# Antibody Fv mutations against a bacterial cytoplasmic protein

The target is a bacterial cytoplasmic protein: MPTQPLDPLTAREHTSRHRDALEASALCGCFYCLTTFPPTEIQEWWDDETTAVCPHCGVDAIIGDSVVALTPEFLKAMQAYWFQD

The starting Fv, numbered sequentially along each chain: VH: EVQLQESGPSLVKPSQTLSLTCSVTGDSLIYKYWSWIRKFPGNKLEYMGYIRYTGGARYHPSLKSRISITRDTSKNQYYLQLNSVTTEDTATYYCASFFSPVWGAGTTVTVSS VL: DIVLTQSPATLSVTPGDSVSLSCRASQSVNNFLHWYQQKSHESPRLLIKYTDERASGIPSRFSGSGSGTDFTLSINSVETEDFGMYFCQQTYHGSWTFGGGTKLEIK

Co-folded model of the target and the binder:
């Protein structure tokens, strides 16, 4: 399990070319639309089939619970950091 | 305060490549998502695509064959390149943050012989 | 692509009137519908995000409502600075389309 809180900047490396981490996850989260879903719902991949596109909103803003505690608070912090002013 | 400014207002001939620059101050391109949007005569807006903080870019499906969005993080600039333009590409081009809460002033590009 | 149809195309009002602007989507966009204002010679300005959340600094006379395919921007007691163009945008499907706009003008 993830052993410490991950700040949004540190989480950056887990937000692309991350298929192995996502497929090892029980849940994935989108930090644009704030939905969670199992990795089996992902239907579109970019970057040579390695970066996930959100099955709900279509933004490539996915992170898996194999690398972070996927809490609503974490996803909101990611959204604020990467999308909001 | 984040500010975006387009440069390269131009007359471009049909079949040529349209190239625009967005200069960003008050934030860095290695964070967030950054987009290009255009407004046609008659007030129709079209979302063209974006470049994300990792440098990957995604494009509107109708433009995918002729659009490129790139960046230079050392200059904090990102770029639009639109190939094979026609008069239907005449528009005001804006750079903007992803959900367009911050927009540049816009630059008008006319495609004409 | 998702088509967003805005109506009416033009709305002529007197300051102090309350108005509603419509945006209808050709298929569901859930709550991922946003509203922009564009005044003459200015860039668009985000008013409402996610159907009903006012963007930072937007006066409370602006409000949004709706869901799925039918959305409304309401302006309670229009002020003279509110005249201009209003656009809706969806970001639920990957094309992120805009509506055709509603012009709010002085009667």
């Amino acid at each position: 399990m993830p052993t410490q809180p991950l700040d949004p900047l540190t989480a950056r490396e887990h937000t692309s070319r991350h298929r192995d981490a996502l497929e090892a996850s029980a849940l994935c989260g989108c930090f644009y639309c704030l939905t969670t879903f199992p990795p089996t719902e992902i239907q579109e991949w970019w970057d040579d089939e390695t970066t996930a596109v959100c099955p709900h909103c279509g933004v490539d803003a996915i992170i898996g619970d194999s690398v972070v505690a996927l809490t609503p608070e974490f996803l909101k912090a990611m959204q604020a950091y990467w999308f909001q002013d | 305060e984040v500010q975006l400014q387009e440069s390269g207002p131009s007359l471009v001939k049909p079949s040529q490549t349209l190239s625009l620059t967005c200069s960003v101050t008050g934030d860095s391109l290695i964070y967030k998502y950054w987009s290009w949007i255009r407004k046609f005569p008659g007030n129709k807006l079209e979302y063209m695509g974006y470049i994300r903080y990792t440098g990957g870019a995604r494009y509107h499906p109708s433009l995918k064959s002729r659009i490129s969005i790139t960046r230079d993080t050392s200059k904090n600039q990102y770029y639009l390149q639109l190939n094979s333009v026609t008069t239907e590409d005449t528009a005001t081009y804006y750079c903007a943050s992803f959900f367009s809460p911050v927009w540049g002033a816009g630059t008008t590009v006319t495609v004409s012989s | 692509d998702i088509v967003l149809t805005q109506s009416p195309a033009t709305l002529s009002v007197t300051p102090g009137d309350s108005v509603s602007l419509s945006c209808r989507a050709s298929q569901s966009v859930n709550n991922f519908l946003h509203w922009y204002q564009q005044k003459s010679h200015e860039s668009p300005r985000l008013l409402i995000k996610y159907t009903d959340e006012r963007a930072s600094g937007i006066p409370s006379r602006f409000s949004g409502s709706g869901s799925g395919t039918d959305f409304t921007l309401s302006i309670n007691s229009v002020e003279t600075e509110d005249f201009g163009m209003y656009f809706c945008q969806q970001t639920y499907h990957g094309s992120w389309t805009f509506g055709g706009g509603t012009k709010l003008e002085i009667k």

Nothing here is measured: all structures and effects on binding are a model's predictions.

## Heavy-chain Ile30 to Val, Phe98 to Asp and Pro101 to Ser

The starting Fv is the first template. Its heavy-chain Phe98, in CDR-H3, packs against target Tyr32 and Phe83, while Ile30 grazes target Arg12 and Trp82, and Pro101 grazes target Asp85. Predicted binding is weaker. Neither Asp98 nor Ser101 holds a contact, and a carboxylate is probably a poor substitute for a ring on this aromatic surface.

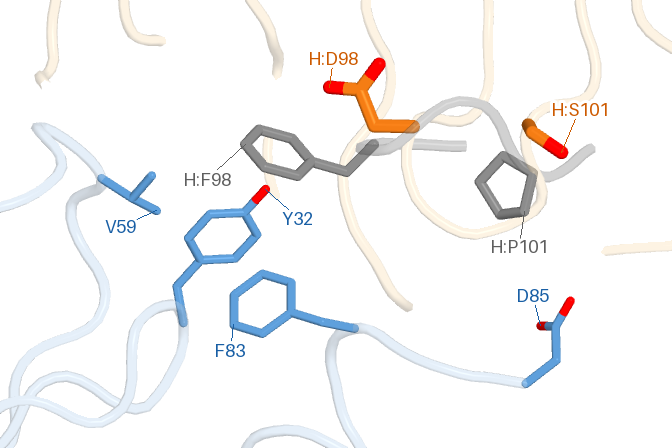
Heavy-chain Phe98 to Asp and Pro101 to Ser near target Tyr32, Phe83 and Asp85, with old side chains gray, new ones orange and target residues blue. Here and below, any dashes link polar atoms that lie close in one sampled model; only those that persist from model to model count as bonds in the text.

## Heavy-chain Tyr33 to Trp, Tyr53 to Ser and Arg58 to Gln

Heavy-chain Tyr33 lies against target Val59 and Phe83 and hydrogen-bonds to the Asp60 backbone. Tyr53 contacts target Arg12, Thr15 and Trp82, and Arg58 forms a salt bridge with target Glu44. The mutant is a predicted loss. Trp33 packs more widely but drops the hydrogen bond, Ser53 keeps only Trp82, and neutral Gln58 gives up the salt bridge. Extra packing apparently cannot replace these polar contacts.

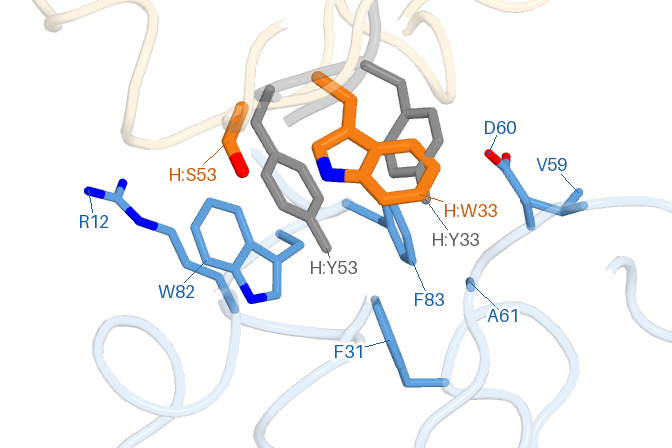
Heavy-chain Tyr33 to Trp and Tyr53 to Ser beside target Arg12, Val59, Asp60, Trp82 and Phe83.

## Heavy-chain Tyr53 to His; light-chain Arg54 to Leu and Thr91 to Val

Heavy-chain Tyr53 packs against target Arg12 and Trp82. Light-chain Thr91 packs and hydrogen-bonds with target Tyr32, while Arg54 has no lasting contact. Binding is predicted to weaken. His53 leaves Trp82, and Val91, lacking a hydroxyl, holds Tyr32 only through its backbone. Either could contribute.

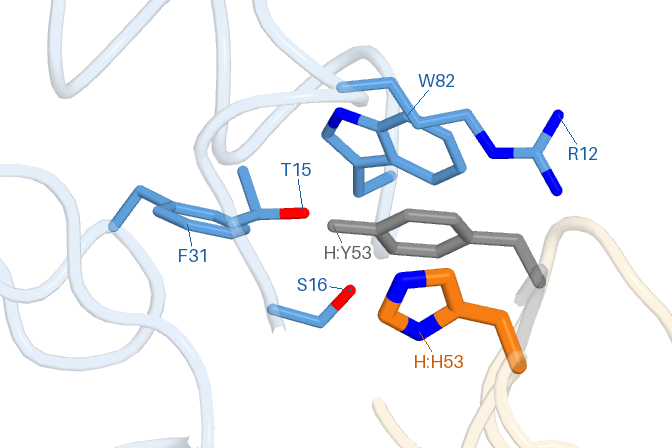
Heavy-chain Tyr53 to His near target Arg12, Thr15 and Trp82.

## Heavy-chain Arg52 to Ser, Tyr53 to Leu and Gly56 to Asn

In CDR-H2, Arg52 forms a salt bridge with target Asp60, Tyr53 spans target Arg12, Thr15 and Trp82, and Gly56 makes no stable contact. The result is a predicted gain, and this mutant becomes the template. Ser52 hydrogen-bonds to Asp60, Leu53 retains Trp82, and Asn56 packs against target Trp46 and hydrogen-bonds to Asp47. Heavy-chain Tyr33 also gains contacts with Asp60, perhaps using room the arginine vacated.

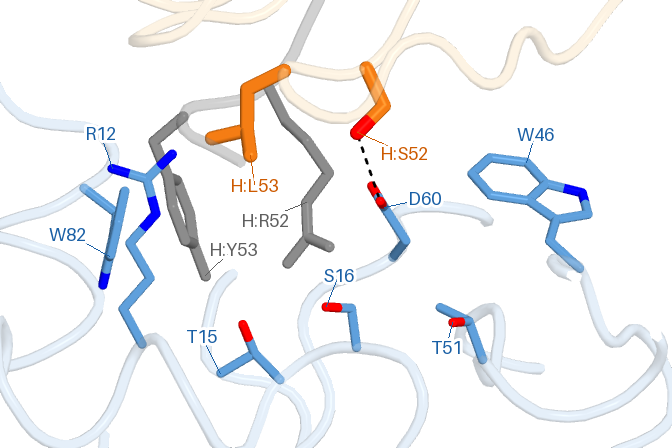
Heavy-chain Arg52 to Ser and Tyr53 to Leu among target Arg12, Thr15, Asp60 and Trp82.

## Heavy-chain Ser52 to Phe; light-chain Phe32 to Ile and Gly94 to Asn

Heavy-chain Ser52 hydrogen-bonds to target Asp60. Light-chain Phe32 covers target Tyr32 and Cys33, and Gly94 shares a backbone hydrogen bond with target His56. A large predicted loss follows. Both hydrogen bonds disappear and Ile32 reaches only Cys33, so the damage may be spread over all three sites.

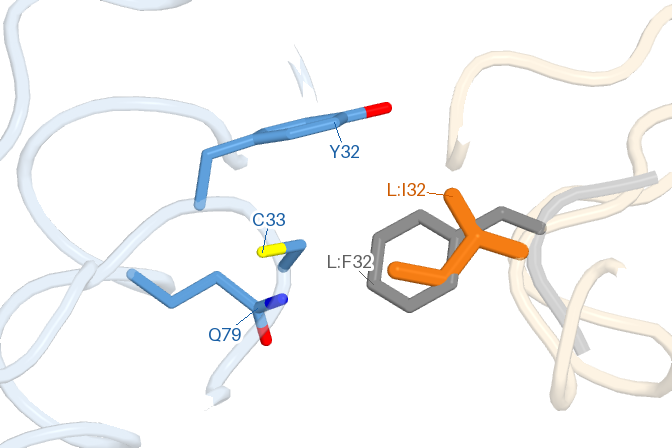
Light-chain Phe32 to Ile beside target Tyr32 and Cys33.

## Heavy-chain Tyr31 to Asp and Tyr33 to Gln; light-chain Phe32 to Trp

Heavy-chain Tyr31 has no stable partner in this template, whereas Tyr33 engages target Val59, Asp60 and Phe83. Light-chain Phe32 rests on target Tyr32 and Cys33. Predicted binding is much weaker. Asp31 finds a salt bridge with target Arg12 and Trp32 keeps both partners, but Gln33 retains only Phe83, making the missing tyrosine the likeliest cause.

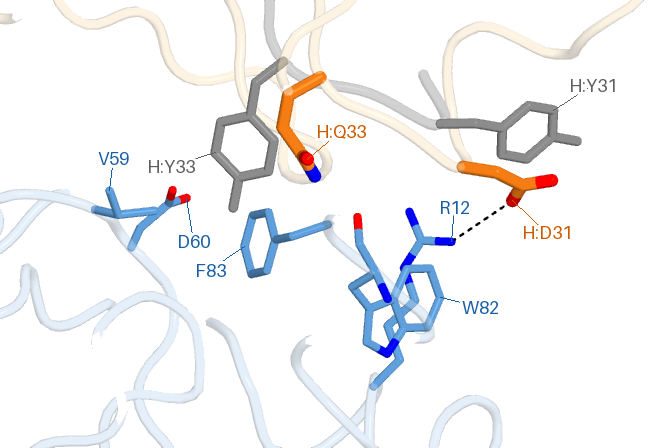
Heavy-chain Tyr33 to Gln and Tyr31 to Asp with target Arg12, Val59, Asp60 and Phe83.

## Heavy-chain Arg58 to Lys and Phe99 to Leu; light-chain Thr91 to Val

Heavy-chain Arg58 pairs with target Glu44 and lies against Trp46 and Gly58. Heavy-chain Phe99 packs against target Tyr32 and Phe83, and light-chain Thr91 also holds that tyrosine. This combination gives a predicted loss. Lys58 preserves the arginine's contacts, but Leu99 misses Phe83 and Val91 keeps only a backbone bond. Neighbouring light-chain contacts with target Tyr32, Cys33 and His56 also go, suggesting that Thr91 helps seat this chain.

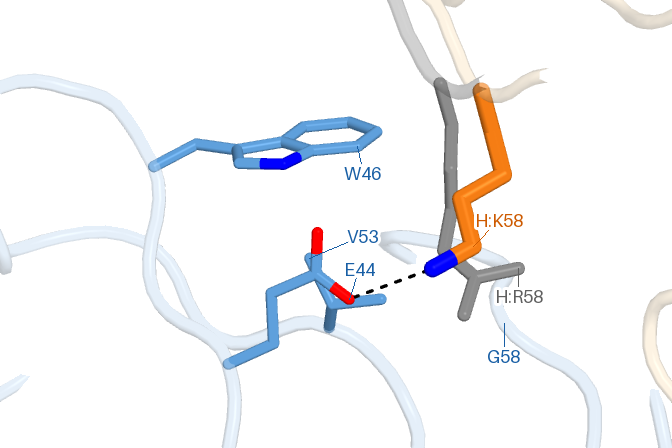
Heavy-chain Arg58 to Lys beside target Glu44, Trp46 and Gly58.

## Heavy-chain Tyr50 to Asn, Arg58 to Thr and Phe99 to Trp

Heavy-chain Tyr50 and Arg58 both contact target Trp46 and Gly58, with Arg58 also reaching Glu44. Phe99 sits against target Tyr32 and Phe83. The predicted loss is large. The mutant settles into no reliable binding position, so its contacts cannot explain the result, though shortening two side chains beside Trp46 plausibly removes an anchor.

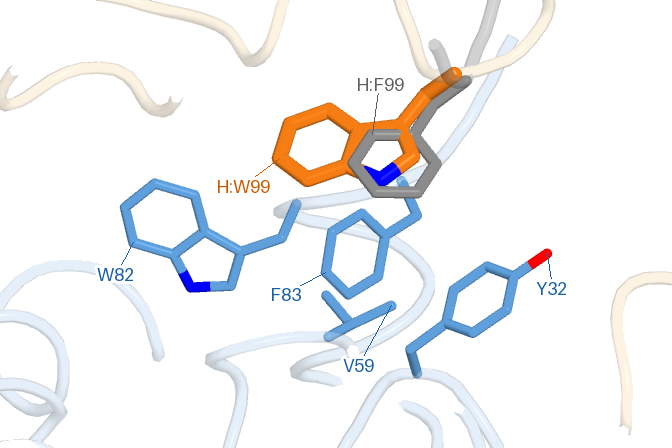
Heavy-chain Phe99 to Trp, superposed on the template's pose, near target Tyr32 and Phe83.

## Heavy-chain Leu53 to Phe and Asn56 to Gly; light-chain Tyr92 to Arg

Heavy-chain Leu53 touches target Trp82, Asn56 holds target Trp46 and Asp47, and light-chain Tyr92 covers target Cys33 and Thr35. Predicted binding weakens sharply. Phe53 trades Trp82 for Arg12, Gly56 loses the Asp47 bond, and Arg92 only brushes the target, probably because a flexible, charged side chain packs poorly there.

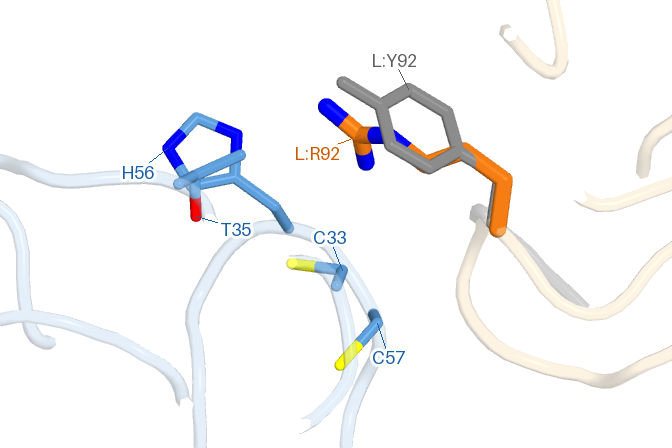
Light-chain Tyr92 to Arg near target Cys33, Thr35, His56 and Cys57.

## Heavy-chain Tyr31 to Asp and Pro101 to Ala; light-chain Gly94 to Gln

Heavy-chain Tyr31 and Pro101 lack stable contacts, and light-chain Gly94 offers only its backbone bond to target His56. Predicted binding is stronger, making this the new template. Asp31 pairs with target Arg12, and Ala101 packs against target Asp85. Gln94 keeps the His56 bond, adds one to the target Pro55 backbone and lies along Cys57 and Gly58, a reach the shorter Asn did not show. All three may contribute.

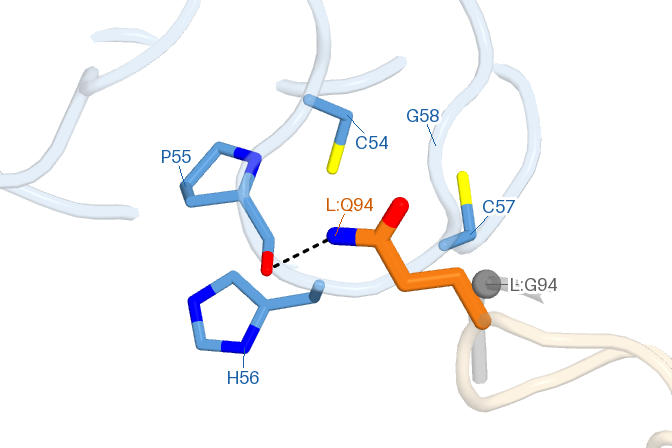
Light-chain Gly94 to Gln along target Pro55, His56, Cys57 and Gly58.

## Heavy-chain Tyr50 to Arg, Phe98 to Val and Phe99 to Gly

Heavy-chain Tyr50 packs against target Trp46 and bonds to the Gly58 and Asp60 backbones. Phe98 and Phe99 together cover target Tyr32, Val59 and Phe83. Removing the three rings brings a predicted loss. Arg50 keeps only the Gly58 bond, Val98 packs only against Phe83, and Gly99 scarcely touches it. The hydrophobic patch is probably left underfilled.

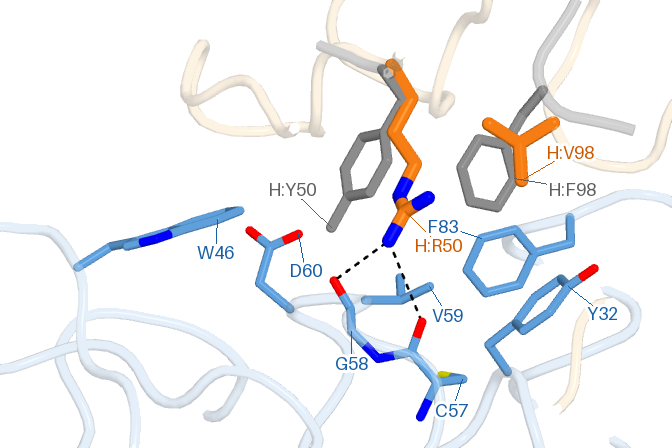
Heavy-chain Tyr50 to Arg and Phe98 to Val among target Tyr32, Trp46, Gly58, Asp60 and Phe83.

## Heavy-chain Tyr33 to Met; light-chain Thr91 to Ile and Tyr92 to Lys

Heavy-chain Tyr33 hydrogen-bonds to both the side chain and backbone of target Asp60. Light-chain Thr91 and Tyr92 cover target Tyr32, Cys33 and Thr35. Here predicted binding is far weaker. Met33 packs against target Val59 and Phe83 but loses Asp60, Ile91 keeps only a backbone bond, and Lys92 makes glancing contacts. Hydrophobic bulk seems unable to replace the hydroxyls at 33 and 91.

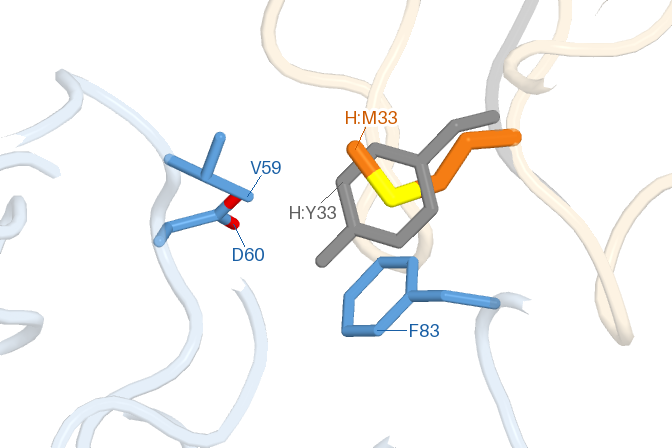
Heavy-chain Tyr33 to Met beside target Val59, Asp60 and Phe83.

## Heavy-chain Lys32 to Arg, Arg58 to Lys and Phe99 to Leu

Heavy-chain Lys32 has no lasting contact, Arg58 touches target Glu44, Trp46, Val53 and Gly58, and Phe99 meets target Tyr32 and Phe83. A predicted gain makes this mutant the template. Lys58 keeps Glu44 and Trp46, Leu99 keeps both partners, and Arg32 remains unengaged, so the contacts do not explain the improvement. The earlier loss with Lys58 and Leu99 may reflect light-chain Val91, though that template also differed.

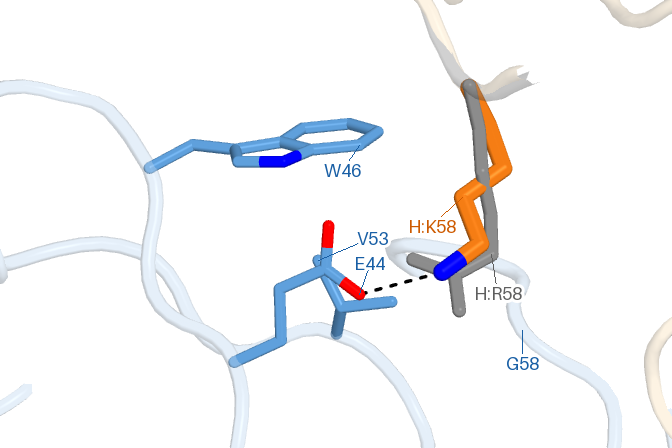
Heavy-chain Arg58 to Lys with target Glu44, Trp46, Val53 and Gly58.

## Heavy-chain Leu53 to Ile and Ala57 to Leu; light-chain Tyr92 to Asp

Heavy-chain Leu53 rests on target Trp82, Ala57 grazes target Trp46, and light-chain Tyr92 packs against target Cys33 and Thr35. The mutant shows a large predicted loss. Ile53 and Leu57 keep the same contacts, but Asp92 leaves both partners and light-chain Gln94 loses its hydrogen bonds. Position 92 is the likeliest source.

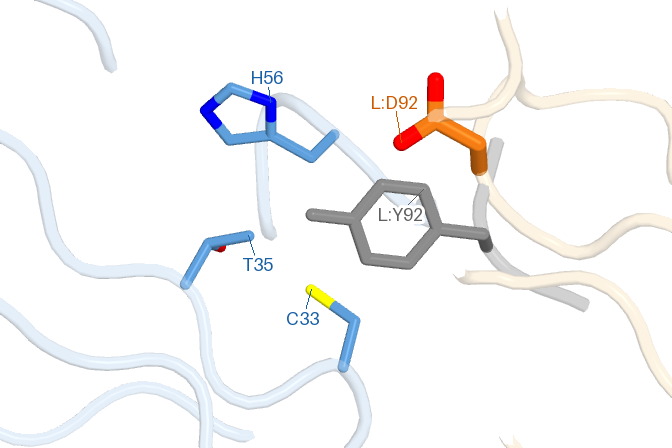
Light-chain Tyr92 to Asp near target Cys33, Thr35 and His56.

## Heavy-chain Asn56 to Phe, Leu99 to Ile and Ala101 to Leu

Heavy-chain Asn56 contacts target Trp46 and Asp47, Leu99 touches target Tyr32 and Phe83, and Ala101 meets target Asp85. Binding is predicted to be much weaker. Phe56 keeps Trp46 but cannot hydrogen-bond to Asp47, Ile99 loses Phe83, and Leu101 only skims Asp85. These sites seem to need particular shapes and polar groups more than added hydrophobicity.

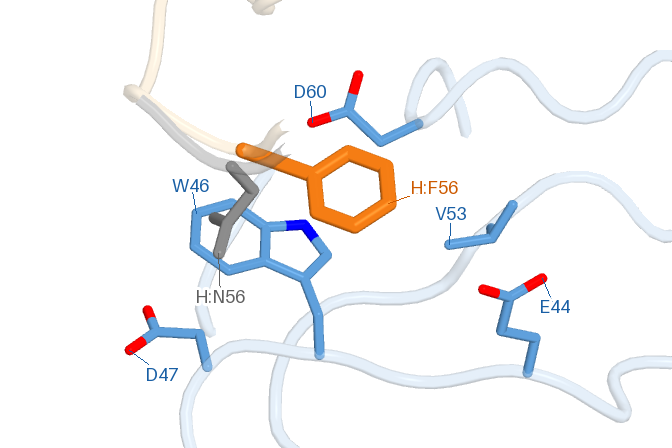
Heavy-chain Asn56 to Phe beside target Trp46 and Asp47.

## What this target wants from a binder

The best design carries heavy-chain Asp31, Arg32, Ser52, Leu53, Asn56, Lys58, Leu99 and Ala101 with light-chain Gln94. Its modelled interface is confident, and its predicted binding is much stronger than the starting Fv's.

Its sequence: VH: EVQLQESGPSLVKPSQTLSLTCSVTGDSLIDRYWSWIRKFPGNKLEYMGYISLTGNAKYHPSLKSRISITRDTSKNQYYLQLNSVTTEDTATYYCASFLSAVWGAGTTVTVSS VL: DIVLTQSPATLSVTPGDSVSLSCRASQSVNNFLHWYQQKSHESPRLLIKYTDERASGIPSRFSGSGSGTDFTLSINSVETEDFGMYFCQQTYHQSWTFGGGTKLEIK

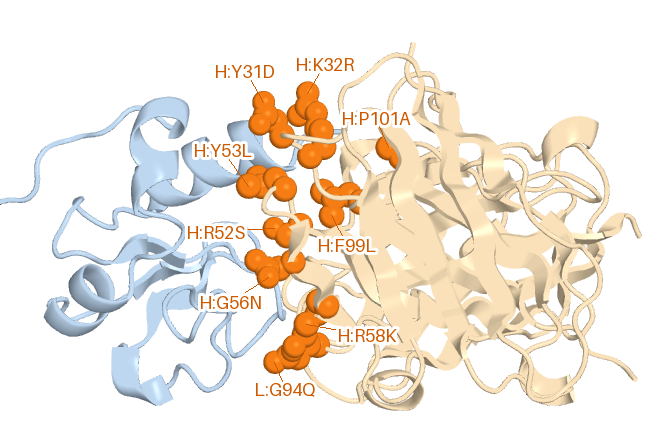
The final complex, with the target pale blue, the Fv pale orange and side chains that differ from the start as orange spheres.

Because mutations came in groups, single-position preferences are inferences. In the heavy chain, the predictions favor Tyr33 and a small polar residue at 52 around target Asp60. They favor Tyr50, Asn56 and a positive charge at 58 against target Trp46, Asp47 and Glu44. Phe98 and Leu99 supply hydrophobic cover for target Tyr32, Val59 and Phe83, and Leu53 does so for Trp82. At the edges, an acid at 31 suits target Arg12, and a small residue at 101 suits Asp85.

In the light chain, the predictions favor aromatics at 32 and 92 and a hydroxyl at 91 over target Tyr32, Cys33 and Thr35, with Gln94 and Trp96 along target Pro55 to Val59.

They disfavor charge at light-chain 92, Val or Ile at light-chain 91, replacing heavy-chain Tyr33 or Tyr50, and shrinking heavy-chain Phe98. They also argue against exchanging the hydrogen bonds at heavy-chain 52 and 56 for hydrophobic bulk.